Reshaping a minibinder against LptC

The target is LptC from Chryseobacterium, a periplasmic protein of the lipopolysaccharide export system. Its site in this design is a surface of strands, together with neighbouring loops and a helical stretch.

The target sequence, which may be one domain of the protein: MVTQKTVIGFLIYLSFFSMFSCQSAELEHVRSKLLKKIQGFETANFPLLYFDRLYILEGTYITKGKFNIVPPKLEMHRGSDLKKHEDYIIFNSNGTVEKLYAENEKTAEQLLGKDTSGSNAVLYMKGGRFFIDAIQAFKMGGGFGTYRQEIKFENNKLFIQNGANCSVYLPVVKP

The starting design, a 64-residue minibinder: SKKEIMKIIIQQIKDLEGFLAYARKALKENLSKGEREFYEDLEYEFETSIKRLEKMLKRVKEQQ

Predicted starting complex, target first:
Amino acid sequence: MVTQKTVIGFLIYLSFFSMFSCQSAELEHVRSKLLKKIQGFETANFPLLYFDRLYILEGTYITKGKFNIVPPKLEMHRGSDLKKHEDYIIFNSNGTVEKLYAENEKTAEQLLGKDTSGSNAVLYMKGGRFFIDAIQAFKMGGGFGTYRQEIKFENNKLFIQNGANCSVYLPVVKP
Amino acid sequence: SKKEIMKIIIQQIKDLEGFLAYARKALKENLSKGEREFYEDLEYEFETSIKRLEKMLKRVKEQQ
Repeated sequence: MVTQKTVIGFLIYLSFFSMFSCQSAELEHVRSKLLKKIQGFETANFPLLYFDRLYILEGTYITKGKFNIVPPKLEMHRGSDLKKHEDYIIFNSNGTVEKLYAENEKTAEQLLGKDTSGSNAVLYMKGGRFFIDAIQAFKMGGGFGTYRQEIKFENNKLFIQNGANCSVYLPVVKP
Repeated sequence: SKKEIMKIIIQQIKDLEGFLAYARKALKENLSKGEREFYEDLEYEFETSIKRLEKMLKRVKEQQ
């Protein structure tokens, strides 16, 4: 005879897993591991990079192989007909990285700092190469992980590669 | 928190929309057969990924 206490205990156990939501706990765990990569972060290790200054997405391209920084013959993404916003990225002096989506630089600056607990990306160096690791959701029910993007600098441009998908950013210039 | 989870999903969607726009712009050009197939495959992958992420976002929005 299966006791009523055993069935009720199992249902309460399942409810606790549901109520505790693996999404929030898993996110905090992934974030904690991500933030360990910027312990002892020093901006001096990134002399070609501006900190606390917006970069604007100039364009994107698709590579068919190695992370190549190709001269101006590559098509740039600036002509997207579907966007009503510009894409911004900013590197904070503590090593966190923020992406912002706004109509212009003024609006992007207003968005900065609104959600200080929401840093989902970090900048770091490993083996002489530069990376941004970011949190991504990859399944229903609290599947979170990180993905790694390599970055390179050339002619005041920032190139970011995520697999075959590459982005080019320019520092926002102020008069 | 729920807001932080939504932020992550929304960022993923917006990034894919940018690459989807690139693929669609490339398909407006006079492409070789191989180039057209390449960008058509990317368009499908980006669209499919965006649809999946939109479903995830909706589910998160409906949580207490």

The binder meets the target mainly through its first helix, with support from its second. Every structure and binding outcome here comes from prediction, and none from measurement. Each mutant makes one swap in the best design so far and is compared with that design.

The first mutant is M56E. Met56, in the binder's second helix, rests against target Ala137, Lys139 and Met140. Predicted binding shows a large loss relative to the starting design. The mutant cannot be placed reliably on the target, so there are no new contacts to read. A charged group is probably a poor substitute for methionine on this partly nonpolar patch, even with a lysine nearby. Met56 stays.

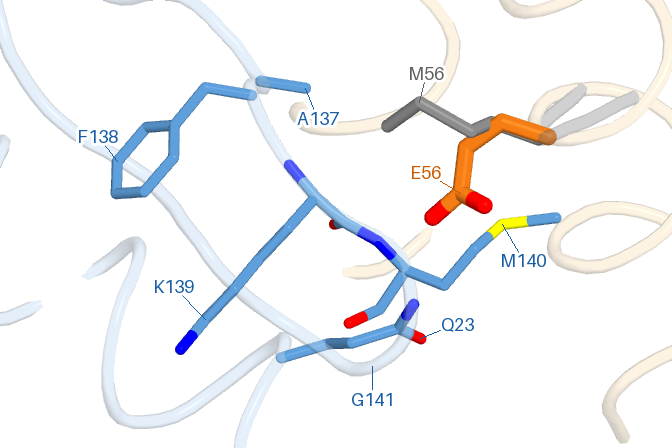
M56E laid onto the earlier pose, with the old side chain gray, the new one orange and target residues, including Ala137, Lys139 and Met140, blue. These views use one predicted model apiece and draw its polar contacts as dashes; the text follows the consensus of the predictions, so the two can differ.

I8W changes a first-helix isoleucine that nestles among target Leu27, Asn120, Ile135, Gln136 and Phe144. The modelled interface is far worse than that of the starting design, and no dependable pose emerges. The likely reason is size: a space that fits isoleucine may have no room for tryptophan's rigid double ring. The swap is dropped.

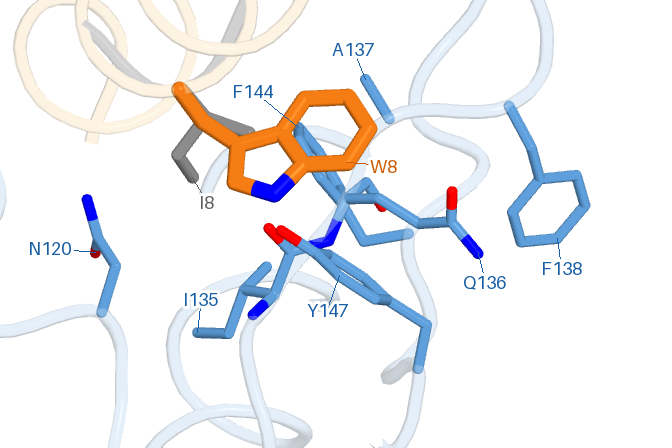
I8W laid onto the earlier pose, among target Asn120, Ile135, Gln136 and Phe144.

K14E reverses the charge of a first-helix lysine that lies against target Tyr101. The prediction is an improvement on the starting design. Glu14 keeps the Tyr101 contact and adds a salt bridge to target Lys83 and a hydrogen bond to His85. These plausibly outweigh its closeness to the negative target Asp87 and the loss of binder Gln63's hydrogen bond to target Gln23. K14E is carried forward.

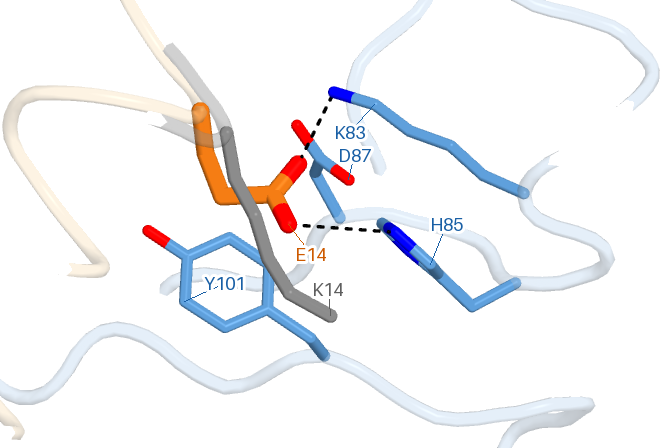
K14E with target Lys83, His85, Asp87 and Tyr101.

Q12E alters a first-helix glutamine that touches target Gln136 and hydrogen-bonds to the backbone of Ala137. Computed binding shows a loss relative to the best design so far. Glu12 retains those interactions, so the contacts do not explain the result. One possibility is the cost of drawing a charged group partly out of water. Gln12 stays.

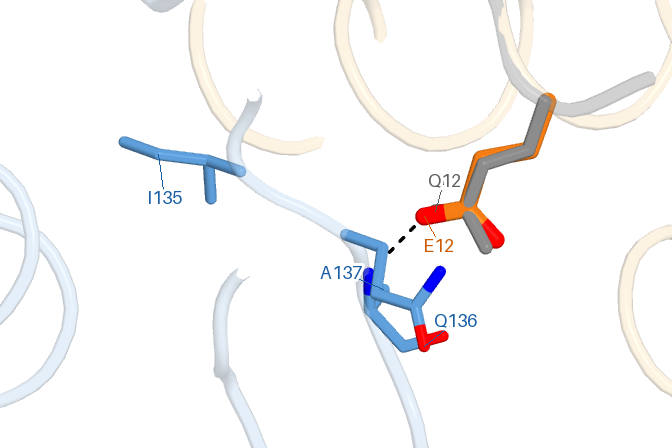
Q12E with target Ile135, Gln136 and Ala137.

F19M replaces a first-helix ring that sits on target Thr60, Asn165 and Cys166. The interface is expected to be worse than that of the best design so far. Met19 touches target Ile62 and Asn165 but leaves Thr60 and Cys166, and binder Gly18 loses its backbone hydrogen bond to Thr60. A flexible chain may cover this patch less well than a flat ring. Phe19 remains.

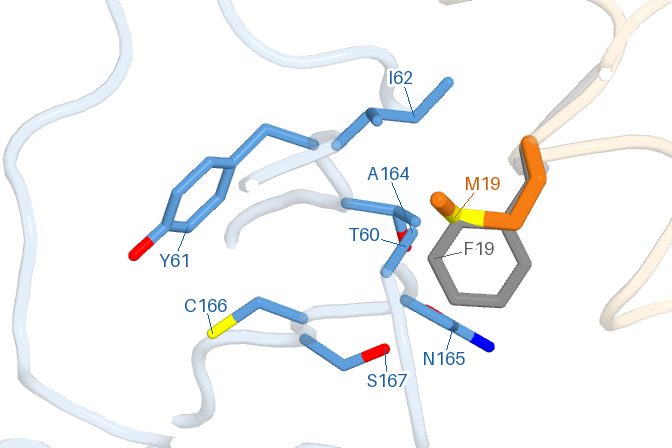
F19M with target Thr60, Ile62, Asn165 and Cys166.

K3E reverses a charge near the start of the first helix, where Lys3 has no lasting contact with the target. The model gives a step back from the best design so far. Glu3 makes no stable contact either, leaving the cause unclear, although longer-range repulsion from acidic target residues such as Asp115 is conceivable. Lys3 is kept.

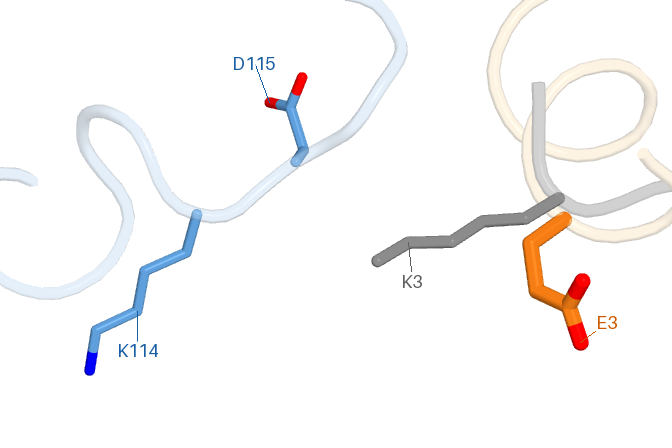
K3E with target Lys114 and Asp115.

F19L puts a branched side chain in place of the ring on target Thr60, Asn165 and Cys166. Predicted binding falls far below that of the best design so far. Leu19 reaches only Asn165, and binder Lys7 loses its salt bridge to target Glu98. Being hydrophobic is apparently not enough at this position, where shape and reach seem to matter too. The swap is discarded.

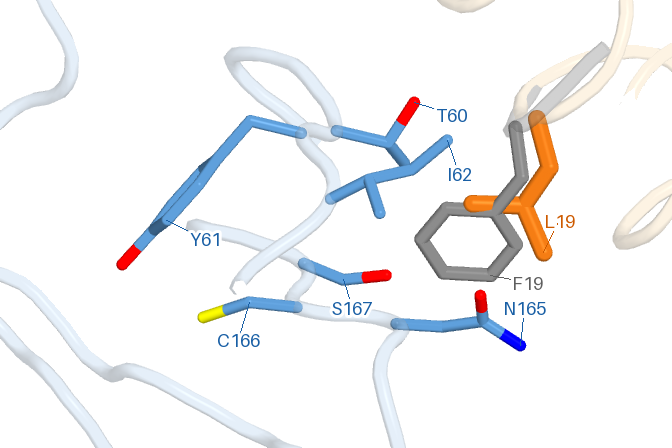
F19L with target Thr60, Tyr61, Asn165 and Cys166.

Q11Y enlarges a first-helix residue that leans on target Lys99 and Tyr101. The computed interface is far worse than that of the best design so far. Tyr11 touches the same residues, but binder Glu4 loses its hold on target Ser117 and Gly118, and binder Ile5 leaves target Gln23. The bulky ring may push the start of the helix out of position. Gln11 stays.

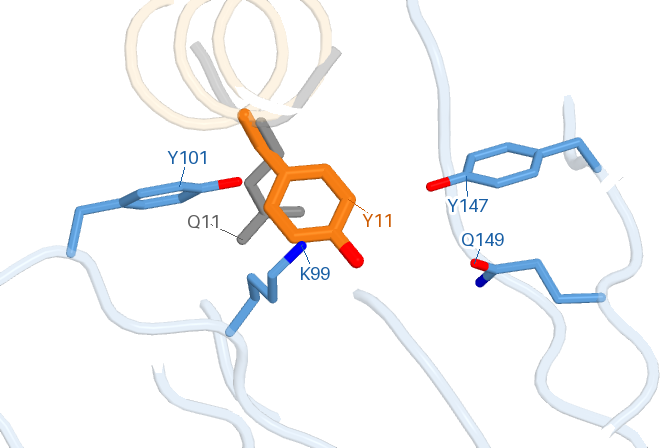
Q11Y with target Lys99, Tyr101, Tyr147 and Gln149.

F46Y adds a hydroxyl to a second-helix ring that rests on target Ile62. The prediction is a large regression from the best design so far. Tyr46 hydrogen-bonds to target Asn165 but gives up Ile62, and the bond from binder Gly18 to target Thr60 disappears. A new hydrogen bond seems a poor trade when it displaces nonpolar packing. Phe46 is retained.

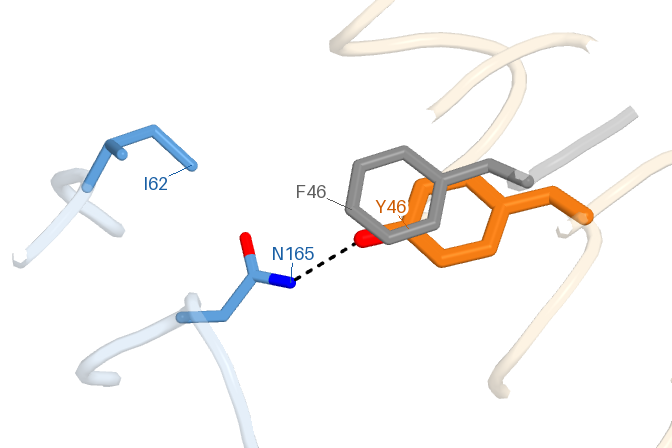
F46Y with target Ile62 and Asn165.

E14R changes the glutamate that pairs with target Lys83, bonds to His85 and touches Tyr101 while sitting close to Asp87. Modelled binding shows a gain over the best design so far. Arg14 forms a salt bridge with Asp87, hydrogen-bonds to target Ser80 and lies against Leu82 and Tyr101. Binder Lys25 also gains hydrogen bonds to the target backbone at Glu75 and Met76. Positive charge alone cannot be the reason, since lysine fares worse here than glutamate. More likely, both replacements find polar partners that lysine misses, and arginine also turns repulsion from Asp87 into attraction. Arg14 is carried forward.

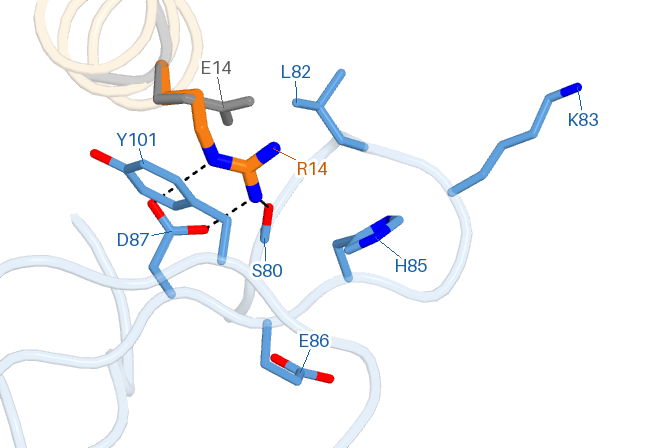
E14R with target Ser80, Leu82, Lys83, His85, Asp87 and Tyr101.

F19V shrinks the side chain that covers target Thr60, Asn165 and Cys166. The predicted interface is worse than that of the best design so far. Val19 touches target Thr60, Ile62 and Asn165 but, like methionine and leucine, misses Cys166. This supports the idea that the ring spans the patch in a way these side chains cannot. Phe19 stays.

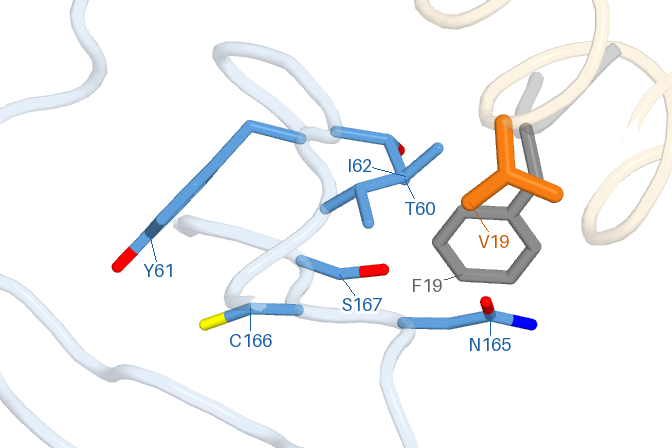
F19V with target Thr60, Ile62, Asn165 and Cys166.

E4L removes a charge from the first helix. Glu4 forms a salt bridge with target Arg31, touches Ser117 and bonds to the Gly118 backbone, while lying near the like-charged Glu28. The computed result is an improvement on the best design so far. Leu4 settles against target Leu27 and Ser117. Nearby, binder Lys3 gains a hydrogen bond to target Thr116, and binder Ile5 takes over from Ile8 in touching Leu27. Nonpolar packing and relief from repulsion probably outweigh the lost polar bonds. E4L is carried forward alongside Arg14.

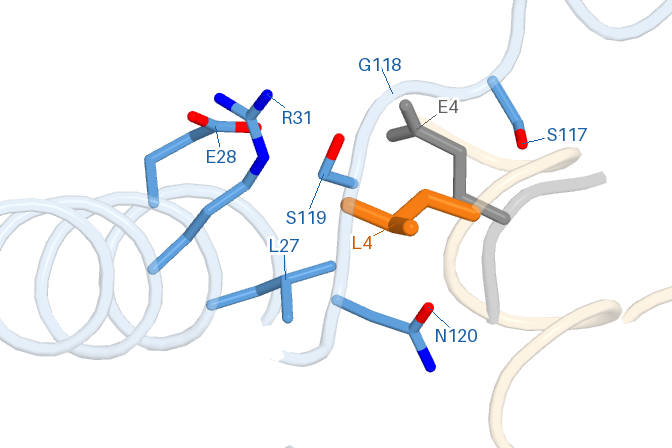
E4L with target Leu27, Glu28, Arg31, Ser117 and Gly118.

I8S places a small polar residue where isoleucine now contacts target Asn120, Ile135 and Gln136. Predicted binding suffers a large loss relative to the best design so far, and the mutant finds no trustworthy placement. Serine probably leaves the space underfilled. Together with the tryptophan result, this suggests a need for a medium-sized nonpolar side chain. Ile8 is kept.

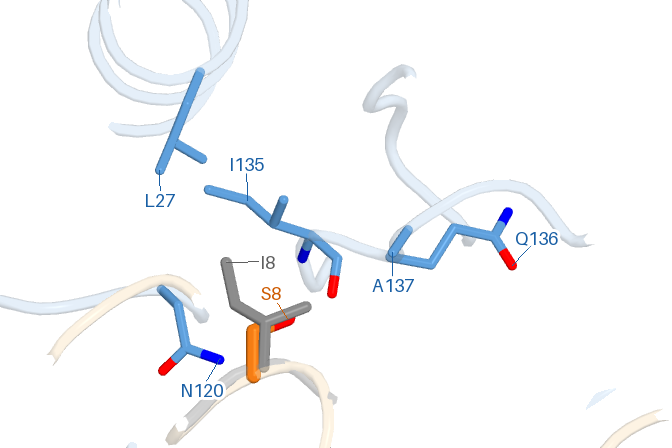
I8S laid onto the earlier pose, among target Leu27, Asn120, Ile135 and Gln136.

S1D adds a negative charge at the binder's tip, where Ser1 only grazes target Ser24, Leu27 and Glu28. The modelled interface is about equal to that of the best design so far. Asp1 merely brushes Ser24 and Leu27, so the position is probably too peripheral to matter much. The swap is not adopted.

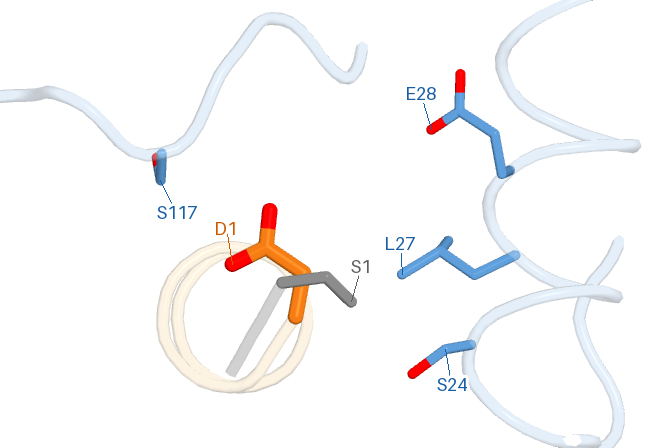
S1D with target Ser24, Leu27 and Glu28.

Q11G removes a side chain that lies against target Lys99 and Tyr101 and now hydrogen-bonds to Asn120. The prediction is essentially no change from the best design so far. Gly11 hardly reaches Tyr101, while contacts appear elsewhere, including binder Tyr22 with target His77 and binder Lys55 with target Met140. Either these compensate or glutamine contributes little. The position seems to tolerate lost bulk much better than tyrosine's added bulk. Gln11 stays.

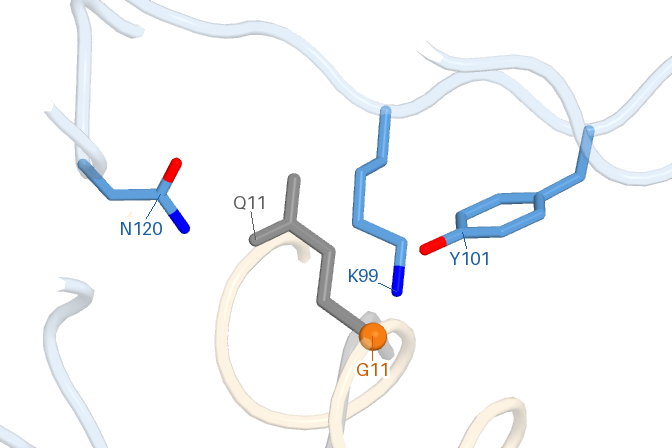
Q11G with target Lys99, Tyr101 and Asn120.

I5V trims a first-helix residue that touches target Leu27 and Phe144. Computed binding is roughly on a par with the best design so far. Val5 keeps Phe144 and lets go of Leu27, which may matter little because binder Leu4 also covers that residue. Ile5 remains.

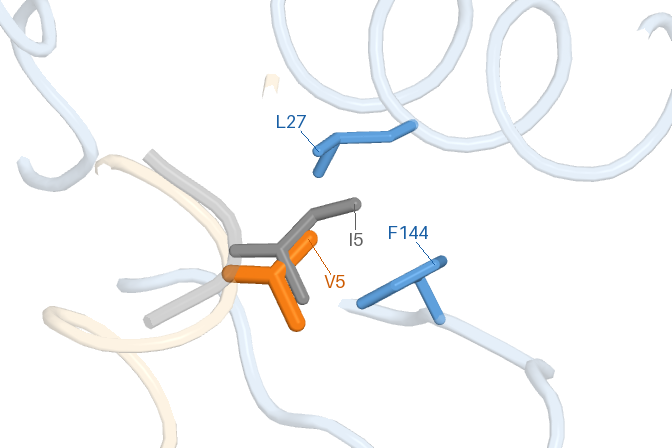
I5V with target Leu27 and Phe144.

F46L exchanges the second-helix ring on target Ile62 for a shorter nonpolar side chain. The interface is predicted to be worse than that of the best design so far. Leu46 makes no persistent contact with the target. As with tyrosine, the contact with Ile62 is gone, which suggests that this packing is what phenylalanine contributes. Phe46 stays.

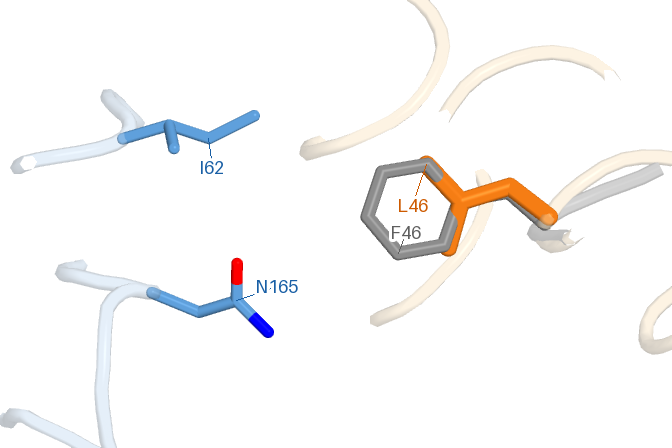
F46L with target Ile62 and Asn165.

The best design overall carries E4L and K14R, the latter reached by way of glutamate. It is predicted to bind far better than the starting design, and its interface is modelled with confidence.

Its sequence: SKKLIMKIIIQQIRDLEGFLAYARKALKENLSKGEREFYEDLEYEFETSIKRLEKMLKRVKEQQ

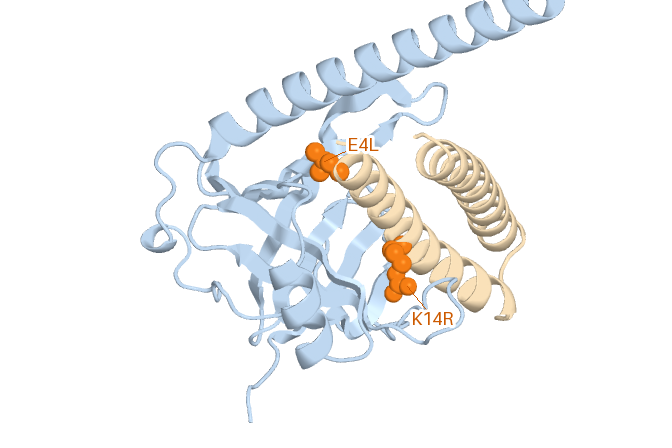
The whole final complex, with the target pale blue, the binder pale orange and the changed side chains, Leu4 and Arg14, as orange spheres.

Against this target, the predictions favor a first helix that combines closely fitted nonpolar side chains with well-placed polar ones. They prefer leucine at binder position 4 against target Leu27, isoleucine at 8 against Ile135 and its neighbours, and phenylalanine at 19 across Thr60, Asn165 and Cys166. They also prefer neutral glutamine at 12, bonded to the target's Ala137 backbone, and arginine at 14, paired with target Asp87. In the final model, binder Lys7 forms salt bridges with target Glu98 and Asp115, and binder Asp15 with target Lys99, though no swap tests them. On the second helix, the predictions favor phenylalanine at 46 against target Ile62, and methionine over glutamate at 56.

Binder positions 1, 5 and 11 appear to accept aspartate, valine and glycine respectively, without benefit. The predictions argue against glutamate at 3, 12 or 56, a very large or a small polar residue at 8, a bulky ring at 11, and giving up phenylalanine at 19 or 46, even for a chemically similar side chain.